Scientist: The target is a bacterial STAS domain-containing protein, with this sequence: MIERSADRLNVSGAMVMDNARVLLGEGCAQMTKGDVVFDLSAVAEADSSAVAVMLGWLRHAVRIGAKVSFSGVPAGVLSLAELYGITALLPQA

The starting minibinder is: MRREVIRAALRVFAEAVAATAGAKSATRRVVVPELGVTIDFRSELDDDGDRANYLQVYDADGRAILLLAIFMQPDDPRDRAIFNRIVRRLGE

In silico complex, binder last:
């Protein structure tokens, strides 16, 4: 689930294969031009779909002129990004 | 052993993503008996042109032990750069 508060999008629950495309769409739909922070600190469960979703949000950000960063990224998600070798591509707030 | 499984999975993933980029949907299965795993790949193109690519690795008991995922638009330079980084990771 994604709830917006000002320039922050608060992600909660799971980021897993079963909901990855829904999360991608929800984040993209709520994203606005300018600075946006996805706060992942309430994400309780994640697989590598989380990394895929985050990259998809970054792609959409470029299209609309948003500048996306991430806060509270779970250690497991960062480990998956390192597995891919793409940690540097994920801006962290 | 675990490192060898990860490298095999990344190799299969990178090859399958490239080989199926033109298909609306695709599946592939690679059995790697020397590592005791089966690697399943699935790719689906949605109406927005986003391609979801998933790879799951199963051990000999049929337990899922690894999931890799990437969403791509194949003609997007940023997505191609990310794919190239993943491929370079295989050489490390």
């Amino acid at each position: 689930m994604i709830e917006r508060s000002a320039d922050r999008l608060n992600v909660s629950g799971a980021m897993v294969m079963d909901n990855a495309r829904v999360l991608l769409g929800e984040g993209c739909a709520q994203m606005t031009k300018g600075d946006v922070v996805f706060d992942l600190s309430a994400v309780a469960e994640a697989d590598s779909s989380a990394v895929a979703v985050m990259l998809g949000w970054l792609r959409h950000a470029v299209r609309i002129g948003a500048k996306v960063s991430f806060s509270g990224v779970p250690a497991g998600v960062l480990s998956l990004a390192e597995l891919y070798g793409i940690t540097a591509l994920l801006p962290q707030a | 052993m675990r490192r060898e499984v990860i490298r095999a999975a990344l190799r299969v993933f990178a090859e399958a993503v490239a080989a199926t980029a033109g298909a609306k949907s695709a599946t592939r299965r690679v059995v790697v008996p020397e590592l005791g795993v089966t690697i399943d790949f699935r790719s689906e193109l949605d109406d927005d042109g986003d391609r979801a690519n998933y790879l799951q690795v199963y051990d000999a008991d049929g337990r899922a032990i690894l999931l890799l995922a990437i969403f791509m638009q194949p003609d997007d330079p940023r997505d191609r750069a990310i794919f190239n980084r993943i491929v370079r990771r295989l050489g490390e």

Colleague: The structures and effects we discuss are a model's predictions, plausible but unverified by measurement.

Scientist: What does the first step, L68K, do?

Colleague: It is predicted to impair binding severely. Leu68, on the binder's fourth strand, packs against target Tyr84, whereas the lysine variant cannot be placed reliably. A charged side chain probably makes a poor partner for that ring.

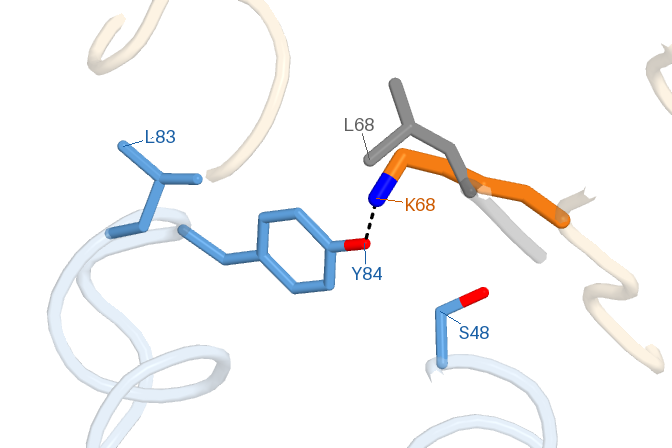
L68K near target Ser48, Leu83 and Tyr84, with the old side chain gray, the new one orange and target residues blue. Here and below, any dashes link polar atoms that lie close in one sampled model; the discussion ignores those that don't recur across predictions.

Scientist: And D50E, on the third strand?

Colleague: Computed binding is essentially unchanged. Like the aspartate, the longer glutamate forms a salt bridge with target Arg59, and it also reaches target Leu24. Either acid seems to serve, and the starting design remains the template for further changes.

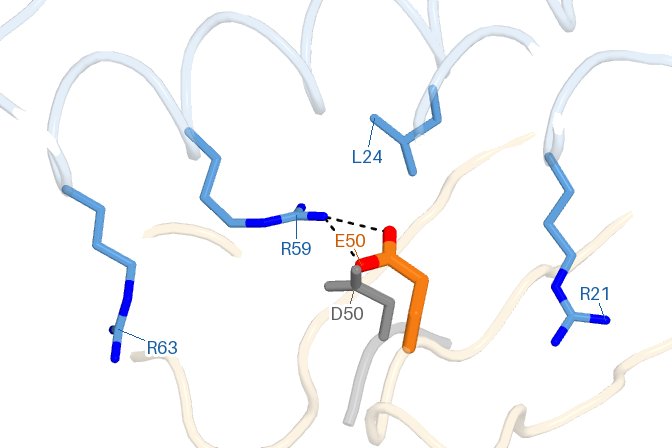
D50E with target Arg21, Leu24, Arg59 and Arg63.

Scientist: What about L68T?

Colleague: Predicted binding is much weaker, and the model settles on no clear pose. Threonine is uncharged and suits strands, but it is shorter and more polar than leucine, so it probably cannot replace the packing on target Tyr84.

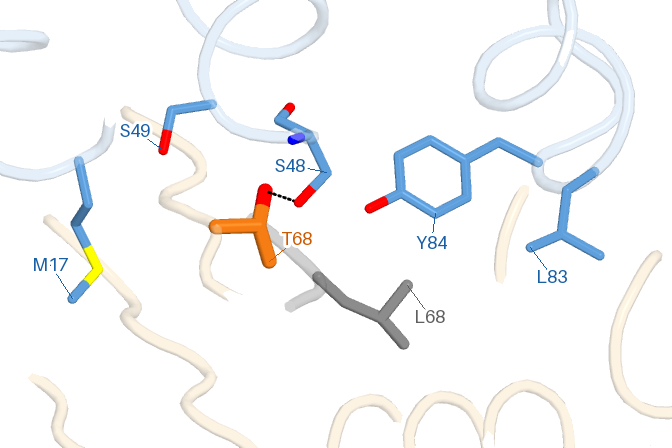
L68T with target Met17, Ser48, Ser49, Leu83 and Tyr84.

Scientist: How does Q73D fare?

Colleague: It is computed to be unfavorable. In this binder loop, a hydrogen bond to target Arg63 becomes a salt bridge, while the backbone bond to target Tyr84 shifts from binder Ala69 to Leu67. The contacts offer no clear explanation, but a new charge pair is evidently no guarantee of a gain.

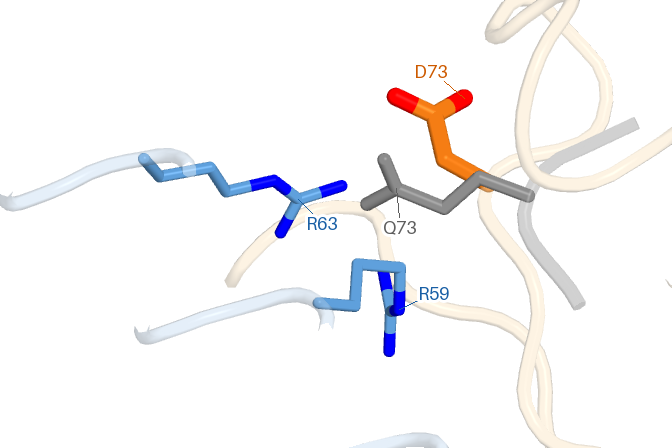
Q73D with target Arg59 and Arg63.

Scientist: What happens with R89L, in the second helix?

Colleague: Computed binding goes down sharply. Binder Arg89 forms a salt bridge with target Glu82, hydrogen-bonds to its backbone and packs on target Tyr84 and Gly85. Leucine can make neither polar interaction, which may be why its pose is uncertain.

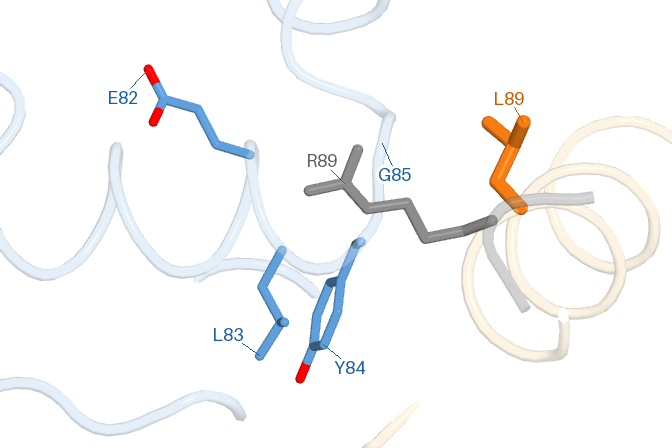
R89L with target Glu82, Leu83, Tyr84 and Gly85.

Scientist: And M72D/I82M/R89Q together?

Colleague: Predicted binding is weaker, with no dependable pose. In the template, Met72 on the fourth strand only grazes target Arg59, and Ile82 in the second helix just brushes target Leu55 and Leu89. Losing binder Arg89's charge is a plausible cause, but this step cannot separate the changes.

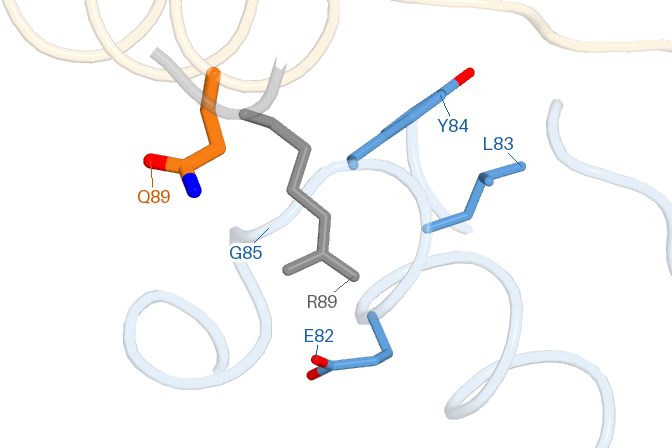
R89Q, with the variant laid onto the template's pose, beside target Glu82, Leu83, Tyr84 and Gly85.

Scientist: What comes of A52S/L67F/D79E?

Colleague: The combination is predicted to impair binding, and its placement is unclear. It alters binder Ala52, which rests on target Arg21; binder Leu67, which packs on target Met17 and Asp47; and binder Asp79, which pairs with target Arg59. Each new side chain is larger, so crowding is possible, though none can be singled out.

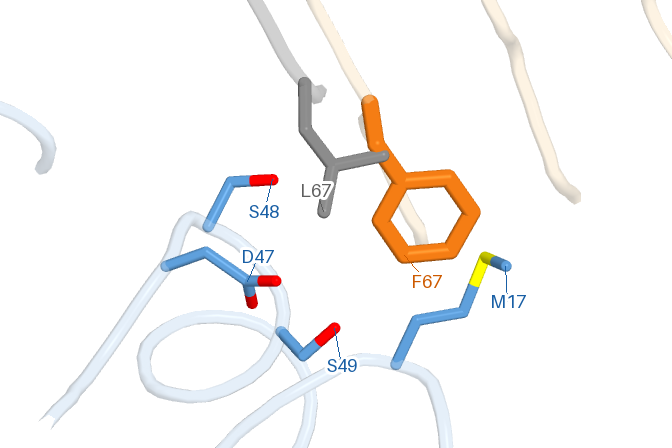
L67F with target Met17, Asp47, Ser48 and Ser49.

Scientist: What does A69E do on the fourth strand?

Colleague: Computed binding goes down. Binder Ala69 makes a backbone hydrogen bond to target Tyr84, and with glutamate the model cannot dock the binder with confidence. The nearby target residues are uncharged, so a buried acid would probably lack a partner.

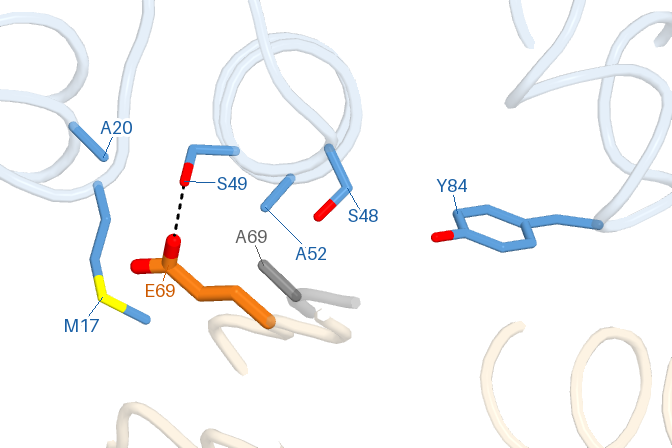
A69E with target Met17, Ala20, Ser48, Ser49, Ala52 and Tyr84.

Scientist: And R85Y, in the second helix?

Colleague: It is computed to be unfavorable. Binder Arg85 packs on target Ile86 and Leu89; tyrosine keeps only the Ile86 contact and adds a hydrogen bond to the backbone of target Gly85. Meanwhile, binder Arg89 loses its backbone bond to target Glu82 and its packing on target Tyr84, so the ring may disturb a useful neighbor.

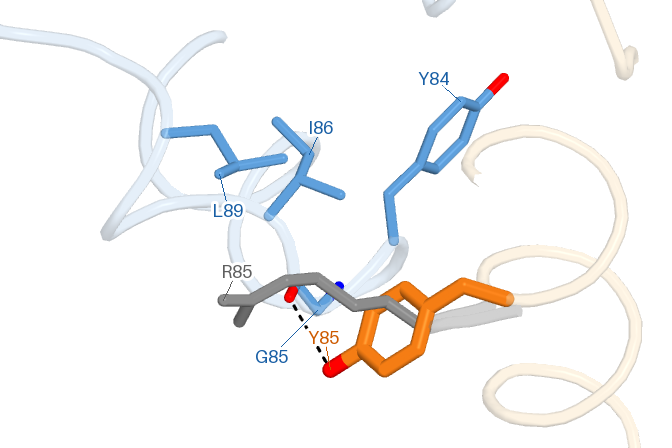
R85Y with target Tyr84, Gly85, Ile86 and Leu89.

Scientist: How about A69V?

Colleague: Predicted binding is much stronger, and this becomes the template. Valine packs on target Ser49 and Ala52, and the backbone hydrogen bond moves from target Tyr84 to Ser48, although binder Arg85 loses touch with target Ile86. Valine favors strands and probably fills space that alanine leaves empty, without glutamate's charge.

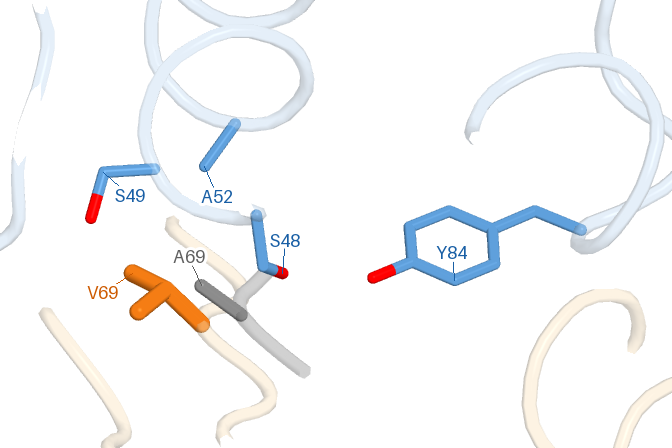
A69V with target Ser48, Ser49, Ala52 and Tyr84.

Scientist: What does L68N do to that template?

Colleague: Computed binding drops steeply. Asparagine gives up the packing on target Tyr84, and neither its backbone bond to target Ser48 nor a new contact between binder Ile82 and target Leu55 compensates. Together with lysine and threonine, this suggests the position needs leucine's hydrophobic bulk.

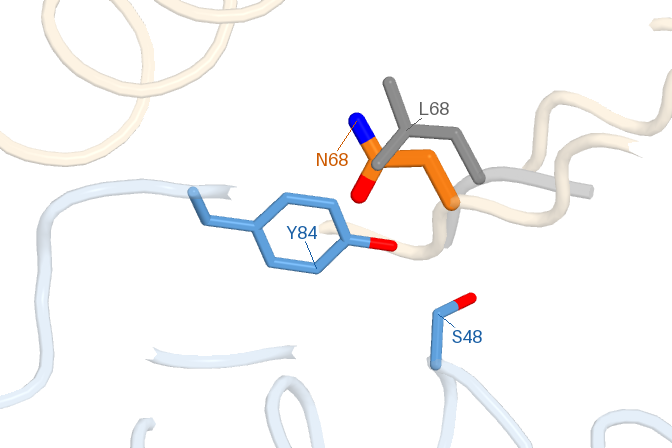
L68N with target Ser48 and Tyr84.

Scientist: And A52G, on the third strand?

Colleague: It is predicted to improve binding and is carried into the template. Both the alanine and the glycine have only a glancing contact with target Arg21, but binder Asp50 now gains a salt bridge to that arginine. Removing the methyl group may give the charges room to meet.

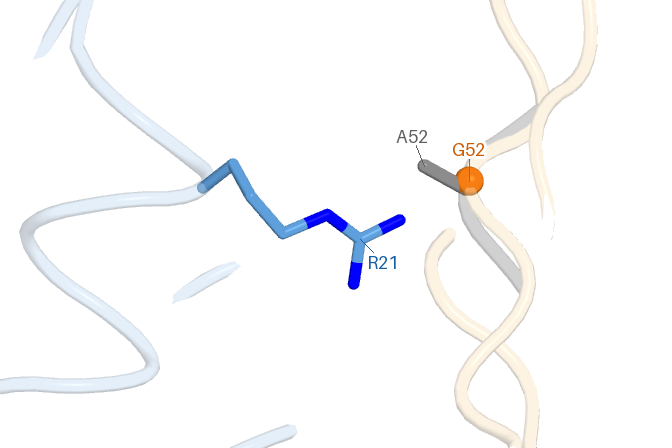
A52G with target Arg21.

Scientist: What about V32S, on the first strand?

Colleague: Predicted binding stays about level, so the template stands. Neither valine nor serine makes lasting contact with the target. Binder Asp50 gains some packing on target Arg21, with no evident benefit.

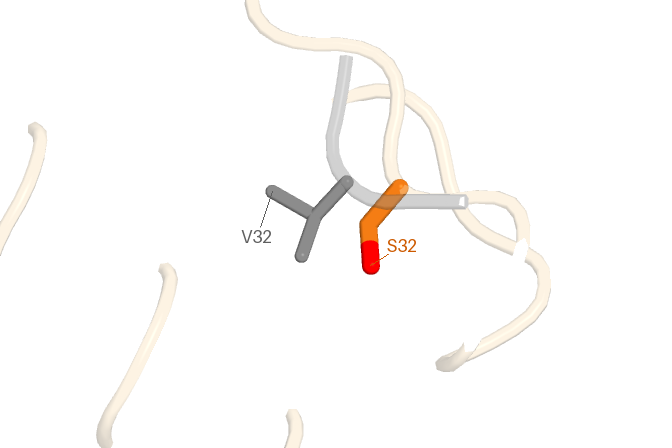
V32S, with no target residue close enough to be drawn.

Scientist: How does D50L fare?

Colleague: Predicted binding is weaker. Leucine trades the salt bridges to target Arg21 and Arg59 for a backbone bond to Arg21. Binder Gln56 also comes off target Met17, and binder Phe71 off target Val53, while binder Asp76 pairs with target Arg63. Since glutamate is tolerated earlier, the negative charge seems to be what counts.

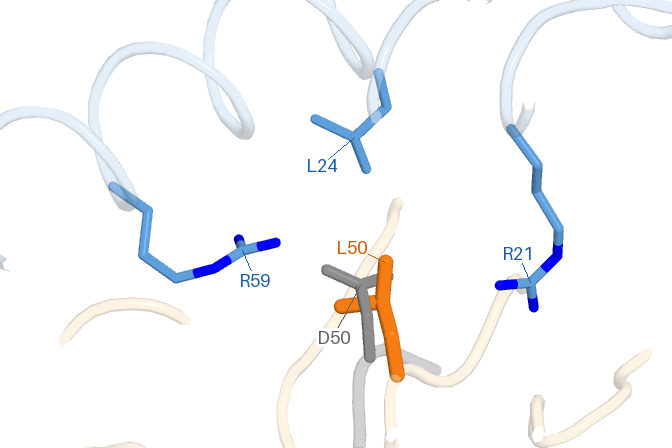
D50L with target Arg21, Leu24 and Arg59.

Scientist: And D50L/Q56R/Y58F, all on the third strand?

Colleague: Computed binding goes down. Binder Arg56 packs on target Met17 as the glutamine does, and binder position 58 has no persistent contact either way. Binder Tyr54 gains a hydrogen bond to target Arg21, but Leu50 again lacks the salt bridges, and packing on target Val53 and Arg59 diminishes. D50L alone could account for the decline.

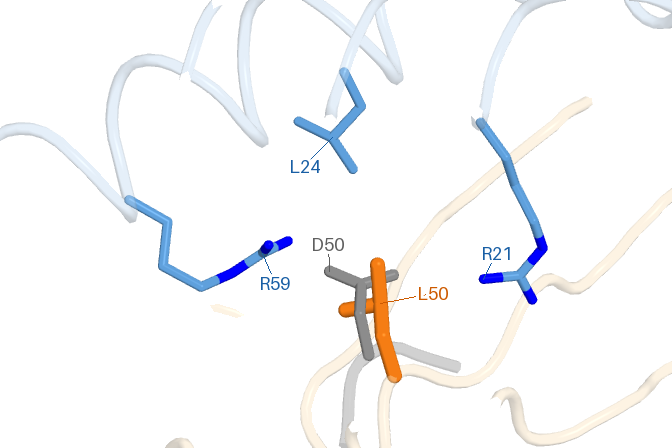
D50L with target Arg21, Leu24 and Arg59.

Scientist: What does L67F do by itself?

Colleague: It is computed to be strongly unfavorable. Phenylalanine keeps leucine's packing on target Met17 and Asp47 and adds target Ser48, so lost contacts do not explain it. The rigid ring may simply fit this part of the fourth strand poorly.

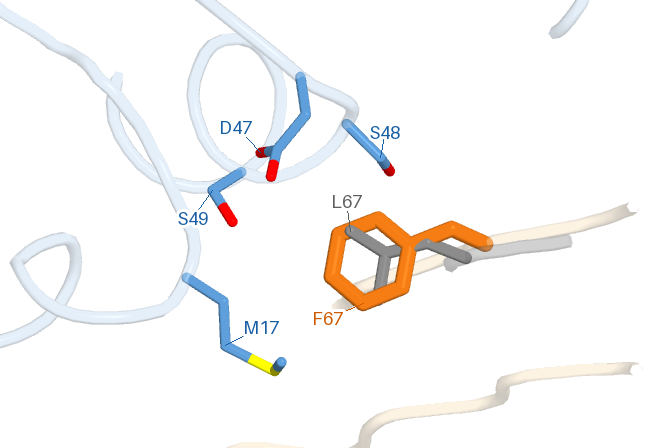
L67F with target Met17, Asp47, Ser48 and Ser49.

Scientist: What about Q56F/F71Y/R89Y?

Colleague: Predicted binding is far weaker. Binder Phe56 still meets target Met17. On the fourth strand, Tyr71 keeps the phenylalanine's contacts with target Arg21, Leu24, Ala52 and Val53 but loses Ala20. Binder Tyr89 leaves target Tyr84 and Gly85 and only skims Leu83. Binder Glu44 and Asp46 also release target Arg21, though binder Asp76 pairs with target Arg63. No single change can be blamed.

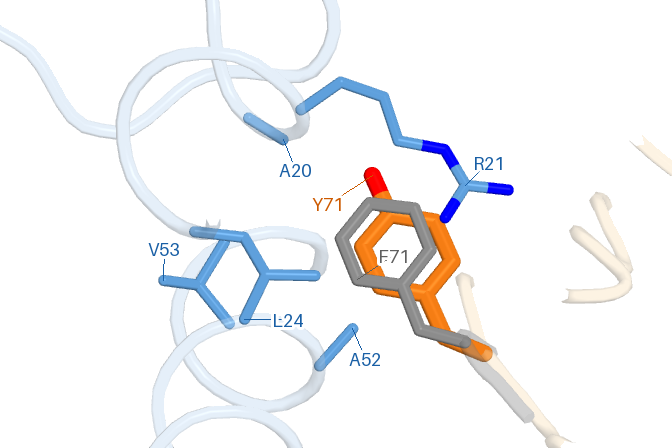
F71Y with target Ala20, Arg21, Leu24, Ala52 and Val53.

Scientist: And Q56R/Q73Y/N84D?

Colleague: Computed binding goes up, and all three changes join the template. Binder Arg56 keeps the packing on target Met17 and adds a salt bridge to target Asp18. Binder Tyr73 lies against target Arg59, as the glutamine does, and binder position 84, in the second helix, makes no stable contact before or after. Binder Val69 also reaches target Met17, while binder Asp79 stops packing on target Arg59. The new salt bridge may help, but the credit belongs to the set.

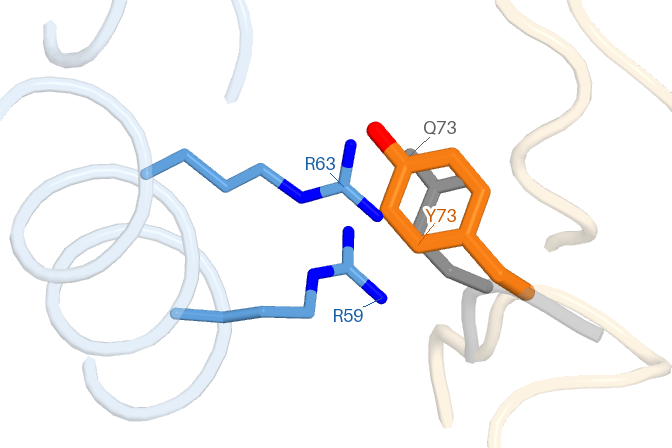
Q73Y with target Arg59 and Arg63.

Scientist: Which design comes out best overall?

Colleague: The one carrying A52G/Q56R/A69V/Q73Y/N84D, with a confidently modelled interface and much stronger predicted binding than the start. Its sequence is: MRREVIRAALRVFAEAVAATAGAKSATRRVVVPELGVTIDFRSELDDDGDRGNYLRVYDADGRAILLLVIFMYPDDPRDRAIFDRIVRRLGE

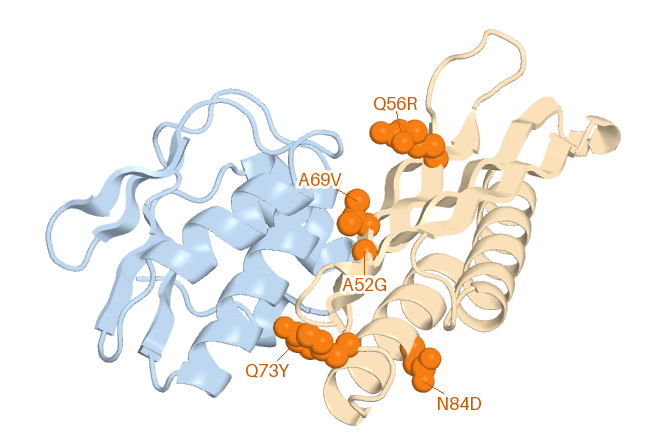
The final complex, with the target pale blue, the binder pale orange and side chains that differ from the start as orange spheres.

Scientist: So what does this target want from a binder?

Colleague: The predictions favor a hydrophobic fourth strand with well-fitted side chains. That means binder Leu67 against target Met17 and Asp47, Leu68 against target Tyr84, and Val69 against target Met17, Ser49 and Ala52. Binder Phe71 covers the patch around target Leu24 and Val53, though it is never varied alone.

Around that core, they favor matching charges: an acid at binder position 50 facing target Arg21 and Arg59, with glycine at 52 apparently making room, and binder Arg89 beside target Glu82, Tyr84 and Gly85. Binder Glu44, Asp46 and Asp79 also pair with those target arginines. Binder Arg56 and Tyr73 are supported only as part of a combination.

On the binder, the predictions argue against polar or charged residues at 68, glutamate at 69, aspartate at 73, phenylalanine at 67, tyrosine at 85, and leucine in place of the charges at 50 or 89.